# Designing a minibinder against a cyanobacterial NIL domain

A phenylalanine sits on a strand of this target, a NIL domain-containing protein from Cyanobacteriota, amid a patch of isoleucine and leucine side chains. A helical minibinder of 94 residues is modelled against that patch. All structures here are computed, and every effect on binding comes from a prediction model's assessment of the interface, not from measurement.

Target sequence: MQASTTDDNRLTQKRIRIRIPKQYHQDPVISRLISDYNLTVNITAAILGGNANGDGWFDLELRGTIANIRRSLDYLNELDLEIWNDAETDGW

Starting binder: SKIRRLLAEIAGLLLVQKGAPPSIIEDEDDAEWLMFQLLGPADTPDEYLRNIERFKRNVREDIRNYPGDPVLVRNKKRAIELLDELYREVERRR

Modelled complex:
């Protein structure tokens, strides 16, 4: 599918939870979401593990076009990071 | 050092869960790792300054998007003040 639609240019938001191991230095994941995918990224919750080799868990809210959010999720999947996508719930 | 203290304080403000008090990151490696994830890499001080400005814009947008969470708003506003101080410290030292 190569055709662009006006729906793909619509602004939306998507909430995800990701785990980034503290030893992960390959990509600056959150920085790239902001800069390379033109998203506004809000960290709504985060936990850094208490042990030296723990993980960073982040609840993120991504805001941007549908197309850019889709591309960013493809990027996150290519990194083999654990990602939890909440279903879009219009009410609650 | 002052820069490392600023990084830890900024990181702690950005890790706030709704309704939770801000955290202070005491482990310098954790602070450095988190700030790498947020600001991205920099090979020069000028690049680091540009990264700070880009992230500040992101934080300002967050404040606009979460007006109903006063703890997050307060902490993110304080984070912007510290990011401005970090900018000035880096600029002063280059």
């Amino acid at each position: 599918m190569q055709a662009s639609t006006t729906d793909d240019n619509r602004l939306t938001q998507k909430r995800i939870r990701i785990r980034i191991p503290k030893q992960y230095h390959q990509d600056p994941v959150i920085s790239r979401l902001i800069s390379d995918y033109n998203l506004t990224v809000n960290i709504t919750a985060a936990i850094l593990g208490g042990n030296a080799n723990g993980d960073g868990w982040f609840d993120l809210e991504l805001r941007g076009t549908i197309a850019n959010i889709r591309r960013s999720l493809d990027y996150l999947n290519e990194l083999d990071l654990e990602i939890w996508n909440d279903a879009e719930t219009d009410g609650w | 050092s002052k820069i490392r203290r600023l990084l830890a304080e900024i990181a702690g403000l950005l890790l706030v869960q709704k309704g939770a008090p801000p955290s202070i990151i005491e482990d310098e490696d954790d602070a450095e790792w988190l700030m790498f994830q947020l600001l991205g890499p920099a090979d020069t001080p000028d690049e680091y300054l540009r990264n700070i400005e880009r992230f500040k814009r992101n934080v300002r947008e967050d404040i606009r998007n979460y007006p109903g969470d006063p703890v997050l708003v307060r902490n993110k506003k304080r984070a912007i003040e510290l990011l401005d101080e970090l900018y000035r410290e880096v600029e002063r030292r280059r």

The binder's second helix lays Trp33 and Leu34 against that phenylalanine, the target's Phe58, while its third helix runs past target residues 40 to 42. Each trial alters the binder and is compared with the parent sequence, the best design up to that point.

## Around the hydrophobic patch

The first trial combines leucine 15 to isoleucine with leucine 39 to asparagine. Leu15, in a loop, rests on the target's Ala46, and the backbone of Leu39, in helix 2, hydrogen bonds to the target's Ser31. The pair is predicted to bind worse and is dropped. Ile15 additionally reaches the target's Leu48, while Asn39 loses the hydrogen bond. That loss may matter, but the two effects cannot be separated.

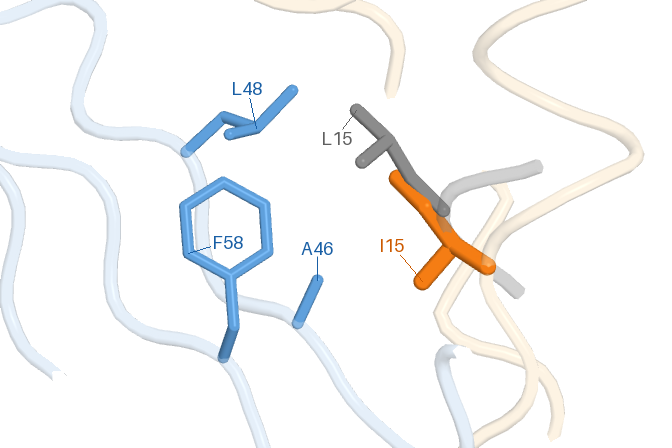
Leucine 15 to isoleucine near the target's Ala46, Leu48 and Phe58, with the old side chain gray, the new one orange and target residues blue. Here and below, any dashes link polar atoms that lie close in one sampled model; a bond that most other predictions lack is treated as absent in the text.

Aspartate 62 to asparagine changes a helix 3 residue that lies against the target's Asn42. The modelled interface improves, and Asn62 joins the parent sequence. It hydrogen bonds to the target's Asn42 and Val41 backbone, while the binder's Tyr66 gains a bond to the target's Gln13 and its Lys76 loses one to Asn42. An amide can donate hydrogen bonds where a carboxylate cannot, which may help in this particular parent.

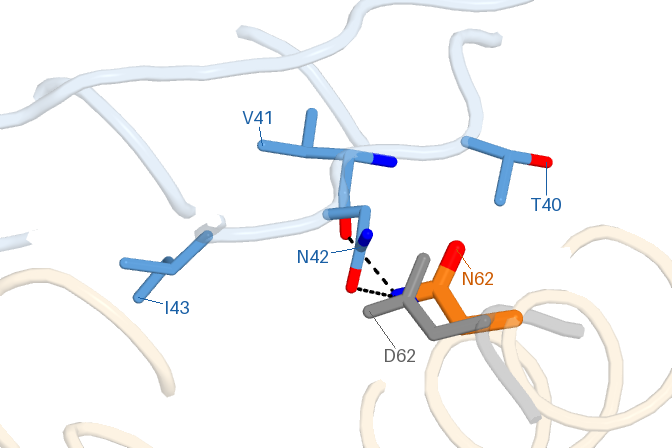
Aspartate 62 to asparagine beside target residues Thr40 to Ile43.

Glutamine 17 to aspartate affects a loop residue that only grazes the target's Ala46. It is predicted to be tolerated, without a gain, and is not kept. Asp17 brushes the target's Thr44 instead, probably too lightly for its charge to count.

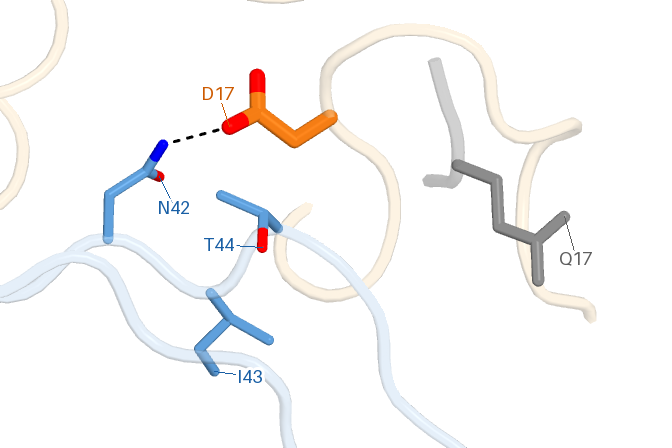
Glutamine 17 to aspartate near the target's Asn42, Ile43 and Thr44, with the old binder laid onto the new pose.

Leu34 presses on the target's Phe58, and leucine 34 to phenylalanine puts a ring there. Predicted affinity hardly moves, so leucine stays. The ring also reaches the target's Ile43 and Leu48, suggesting that the patch has room for extra bulk without rewarding it.

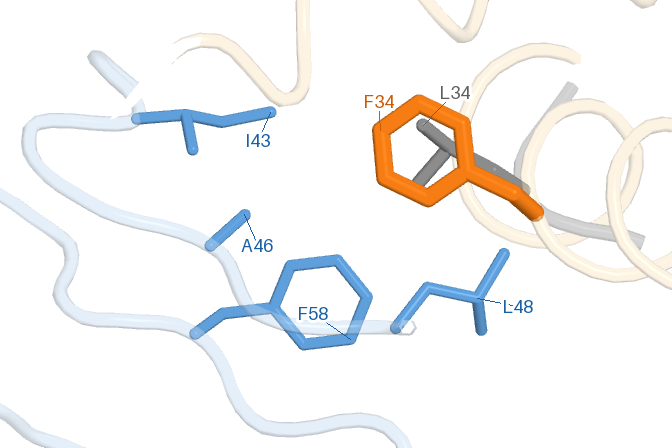
Leucine 34 to phenylalanine among the target's Ile43, Ala46, Leu48 and Phe58.

## The rim of the interface

Glutamate 61 to aspartate shortens a helix 3 side chain that leans on the target's Thr40. The two versions are level by the score, and glutamate remains. Asp61 scarcely reaches the threonine, so this contact seems to contribute little.

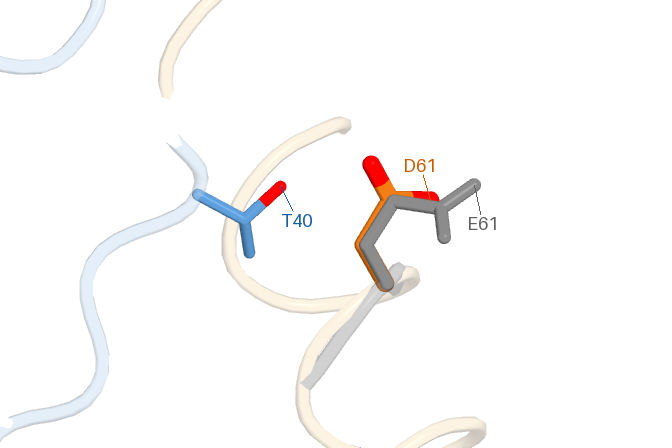
Glutamate 61 to aspartate beside the target's Thr40.

In helix 2, phenylalanine 36 to tyrosine adds a hydroxyl to a ring lying over the target's Asp27 and Pro28. The modelled interface neither improves nor deteriorates, and the parent stands. Tyr36 leaves Asp27 but keeps Pro28, presumably because either ring offers proline a flat face.

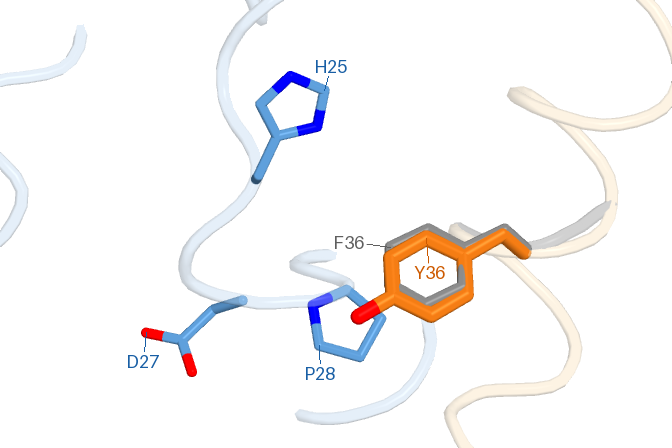
Phenylalanine 36 to tyrosine near the target's His25, Asp27 and Pro28.

Leucine 14 to alanine trims a helix 1 residue in faint contact with the target's Ile43. No real change in affinity is expected, and the substitution is set aside. Alanine is similarly marginal, and the binder's Tyr66 loses contacts with the target at no evident cost.

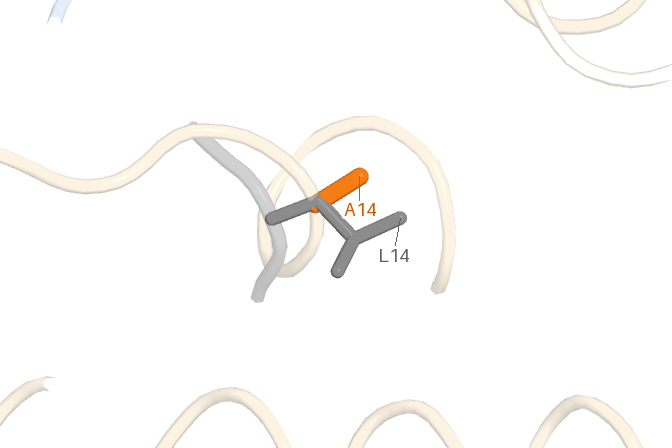
Leucine 14 to alanine, with no target residue close enough to draw.

## The first helix and the loop that follows it

Leucine 15 to valine comes together with isoleucine 24 to tyrosine. Both loop residues touch the target's Ala46, and Leu15 also meets its Ile43. This combination is expected to enhance affinity, and both substitutions are carried forward.

Val15 retains only Ala46. Tyr24 settles against the target's Gly49 and forms backbone-to-backbone hydrogen bonds with its Ala46 and Leu48. The binder's Ser23 and Glu26 join in, bonding to the backbones of Ala46 and Leu48 respectively, while its Gln37 gives up bonds to the target's Asp27 and Ile30.

The loop now pairs with the target's strand much as a neighbouring strand would, a likely source of the gain. Backbone bonds need no particular side chain, however, and neither substitution is tested alone, so the credit belongs to the pair.

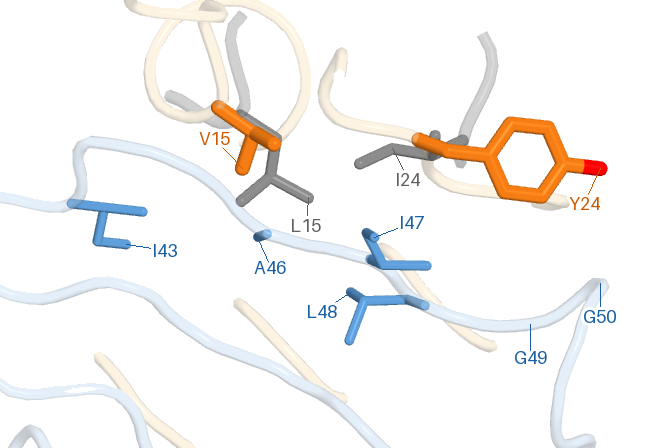
Isoleucine 24 to tyrosine and leucine 15 to valine beside the target's Ile43 and Ala46 to Gly50.

Leucine 13 to alanine alters a helix 1 position with no consistent target contact. The result is comparable by the score and is not adopted. Ala13 also stays clear of the target, and small contact shifts elsewhere appear to balance out.

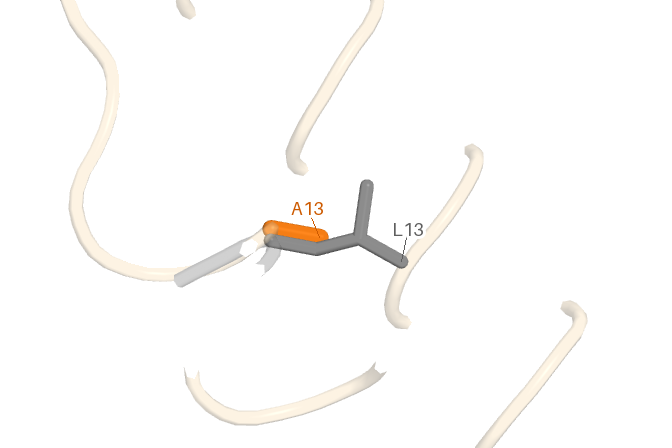
Leucine 13 to alanine, with no target residue within drawing range.

Glutamate 9 to leucine removes a charge from the same helix, again away from the target. Predicted binding is essentially unchanged, so Glu9 stays. Leucine finds no lasting partner on the target either, which probably explains the indifference.

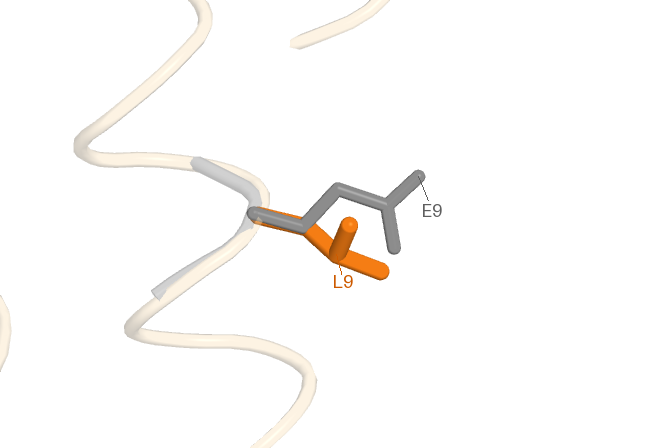
Glutamate 9 to leucine, with no target residue near enough to show.

## Where helices 2 and 3 meet the target

Glutamine 37 to methionine replaces a residue that nestles against the target's Ile20 and Pro28 and hydrogen bonds to the backbones of its Val29 and Ser31. The substitution is predicted to be neutral and is left out. Met37 keeps the packing and the backbone-to-backbone bond with Ser31, but trades the Val29 bond for nonpolar contact. Filling the space may matter more than polarity.

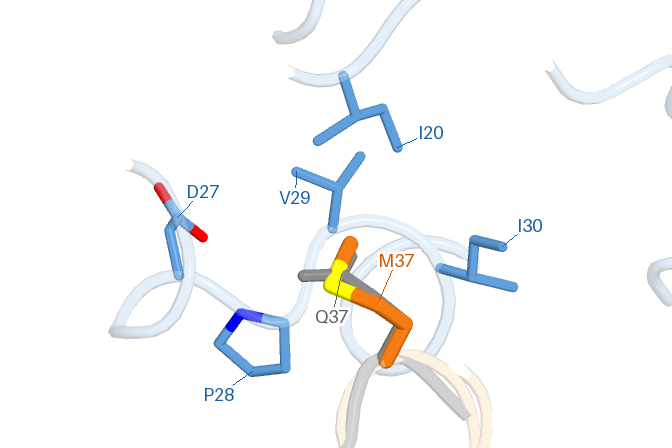
Glutamine 37 to methionine beside the target's Ile20 and Asp27 to Ile30.

Asparagine 62 to valine removes the amide bonded to the target's Val41 and Asn42. The variant is predicted to bind about as well, and asparagine is retained. Val62 simply rests on Asn42, so those hydrogen bonds look dispensable in this parent.

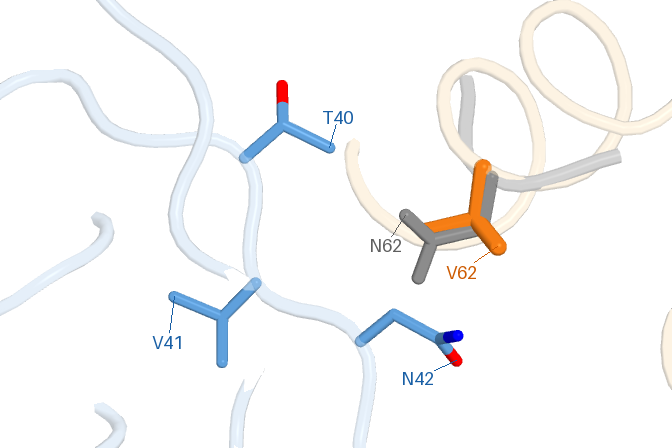
Asparagine 62 to valine next to the target's Thr40, Val41 and Asn42.

Leucine 39 to aspartate places a charge at a position that now only skims the target's Ser31. It is predicted to be severely damaging and is rejected. Asp39 makes the same faint contact, but the binder's Ser23 and Tyr24 lose their bonds to the target's strand.

Local contacts do not explain this. Leu39 may support the binder's own fold and thereby position the loop. That would also fit the first trial, in which another polar residue here is part of an inferior design by the score.

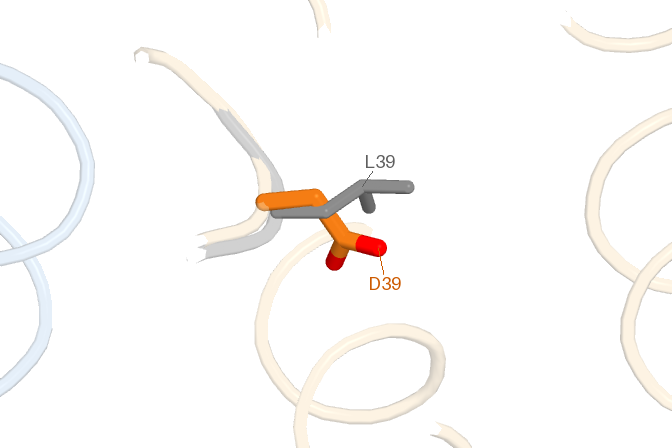
Leucine 39 to aspartate, with no target residue close enough to draw.

Asparagine 62 to aspartate restores the starting residue where the amide bonds to the target's Val41 and Asn42. Affinity is expected to stay much the same, and the parent is unchanged. Asp62 touches Asn42 without those bonds. Asparagine's earlier advantage thus seems to depend on context, perhaps fading once the loop pairs with the strand.

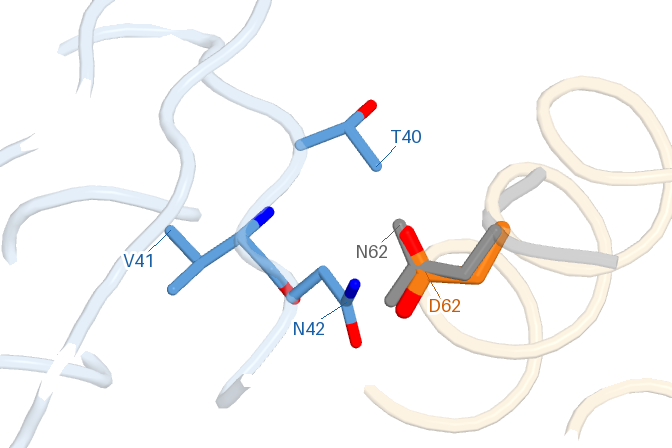
Asparagine 62 to aspartate next to the target's Thr40, Val41 and Asn42.

Arginine 5 to lysine, in helix 1, is paired with proline 67 to alanine, in the loop after helix 3. Neither residue reliably contacts the target. The modelled interface holds steady, and neither substitution is kept. Both replacements remain off the interface, consistent with the flat result.

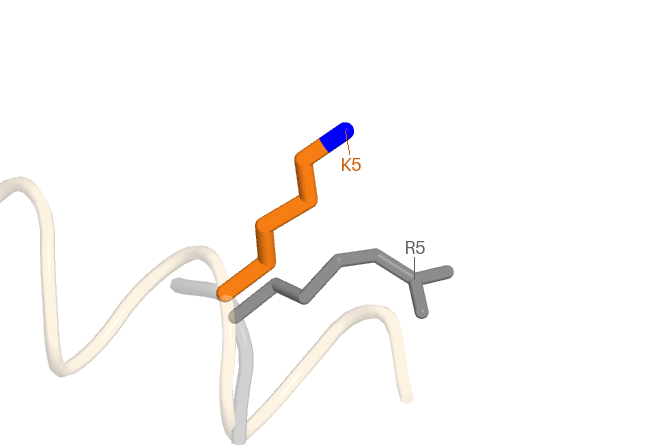
Arginine 5 to lysine, with no target residue within drawing range.

Lysine 18 to glutamate accompanies leucine 38 to arginine. Lys18 is a loop residue without a regular target partner, whereas Leu38 fits against the target's Ile30 and Ile43. The modelled interface deteriorates sharply, and both substitutions are discarded.

Glu18 remains out of contact, and Arg38 only brushes the target's Ile30, Ser31 and Ile43. A charged side chain facing these isoleucines is the likelier culprit, since burying a charge is costly, though the reversal at position 18 could contribute.

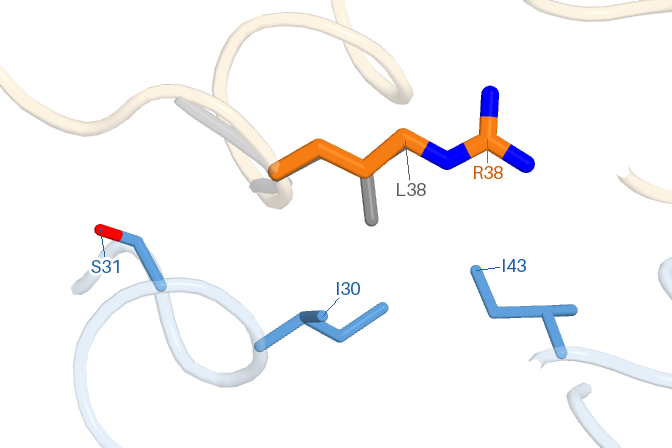
Leucine 38 to arginine near the target's Ile30, Ser31 and Ile43.

Arginine 54 to lysine changes a helix 3 residue that hydrogen bonds to the target's Ser31 and lies along its Ile34 and Ser35. It is predicted to be tolerated but no better, so arginine stays. Lys54 bonds to Ser35 instead, suggesting that either long basic side chain can find a serine on this helix.

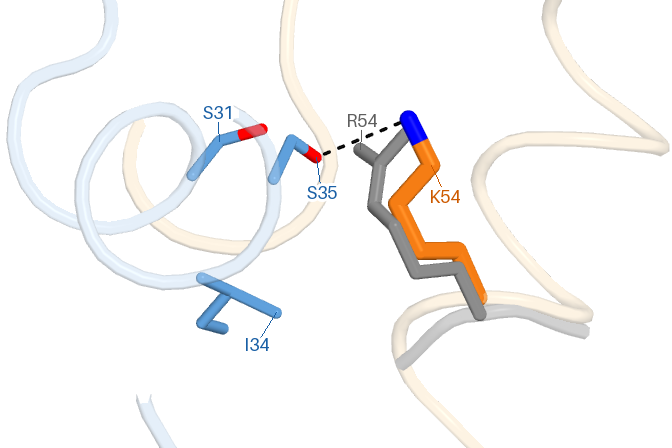
Arginine 54 to lysine beside the target's Ser31, Ile34 and Ser35.

## What this target wants from a binder

The best design carries aspartate 62 to asparagine, leucine 15 to valine and isoleucine 24 to tyrosine. It is predicted to bind far better than the starting design, with a confidently modelled interface.

Final binder: SKIRRLLAEIAGLLVVQKGAPPSYIEDEDDAEWLMFQLLGPADTPDEYLRNIERFKRNVRENIRNYPGDPVLVRNKKRAIELLDELYREVERRR

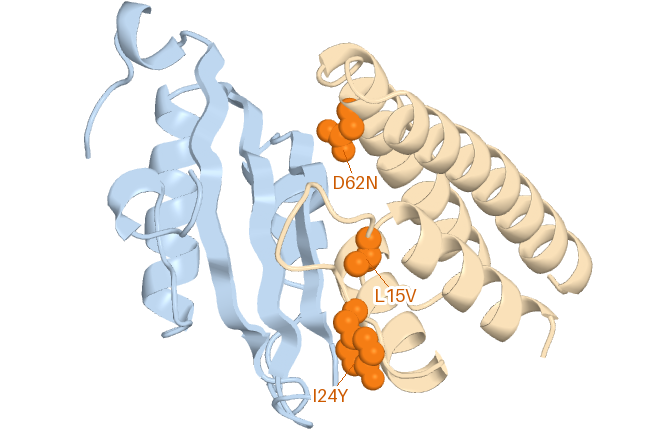
The final complex, with the target pale blue, the binder pale orange and side chains that differ from the start as orange spheres.

The predictions favor a hydrophobic face on binder helix 2. Trp33, never varied, covers the target's Ile20, Leu48 and Phe58, while the neighbouring Asp30, also untested, forms a salt bridge with the target's Lys22. Position 34 accepts leucine or phenylalanine, position 36 phenylalanine or tyrosine, and position 37 glutamine or methionine. Leucine remains the favored choice at 38 and 39.

They also favor backbone pairing between binder residues 23 to 26 and the target's strand at Ala46 to Leu48, seen here with Val15 and Tyr24 together. Helix 3 is more permissive, taking arginine or lysine at 54 and glutamate or aspartate at 61. Asparagine at 62 helps early on but is replaceable later.

The modelling argues against a polar or charged residue at 39 and, less cleanly, against a charge at 38. The substitutions tried in helix 1 bring no predicted benefit.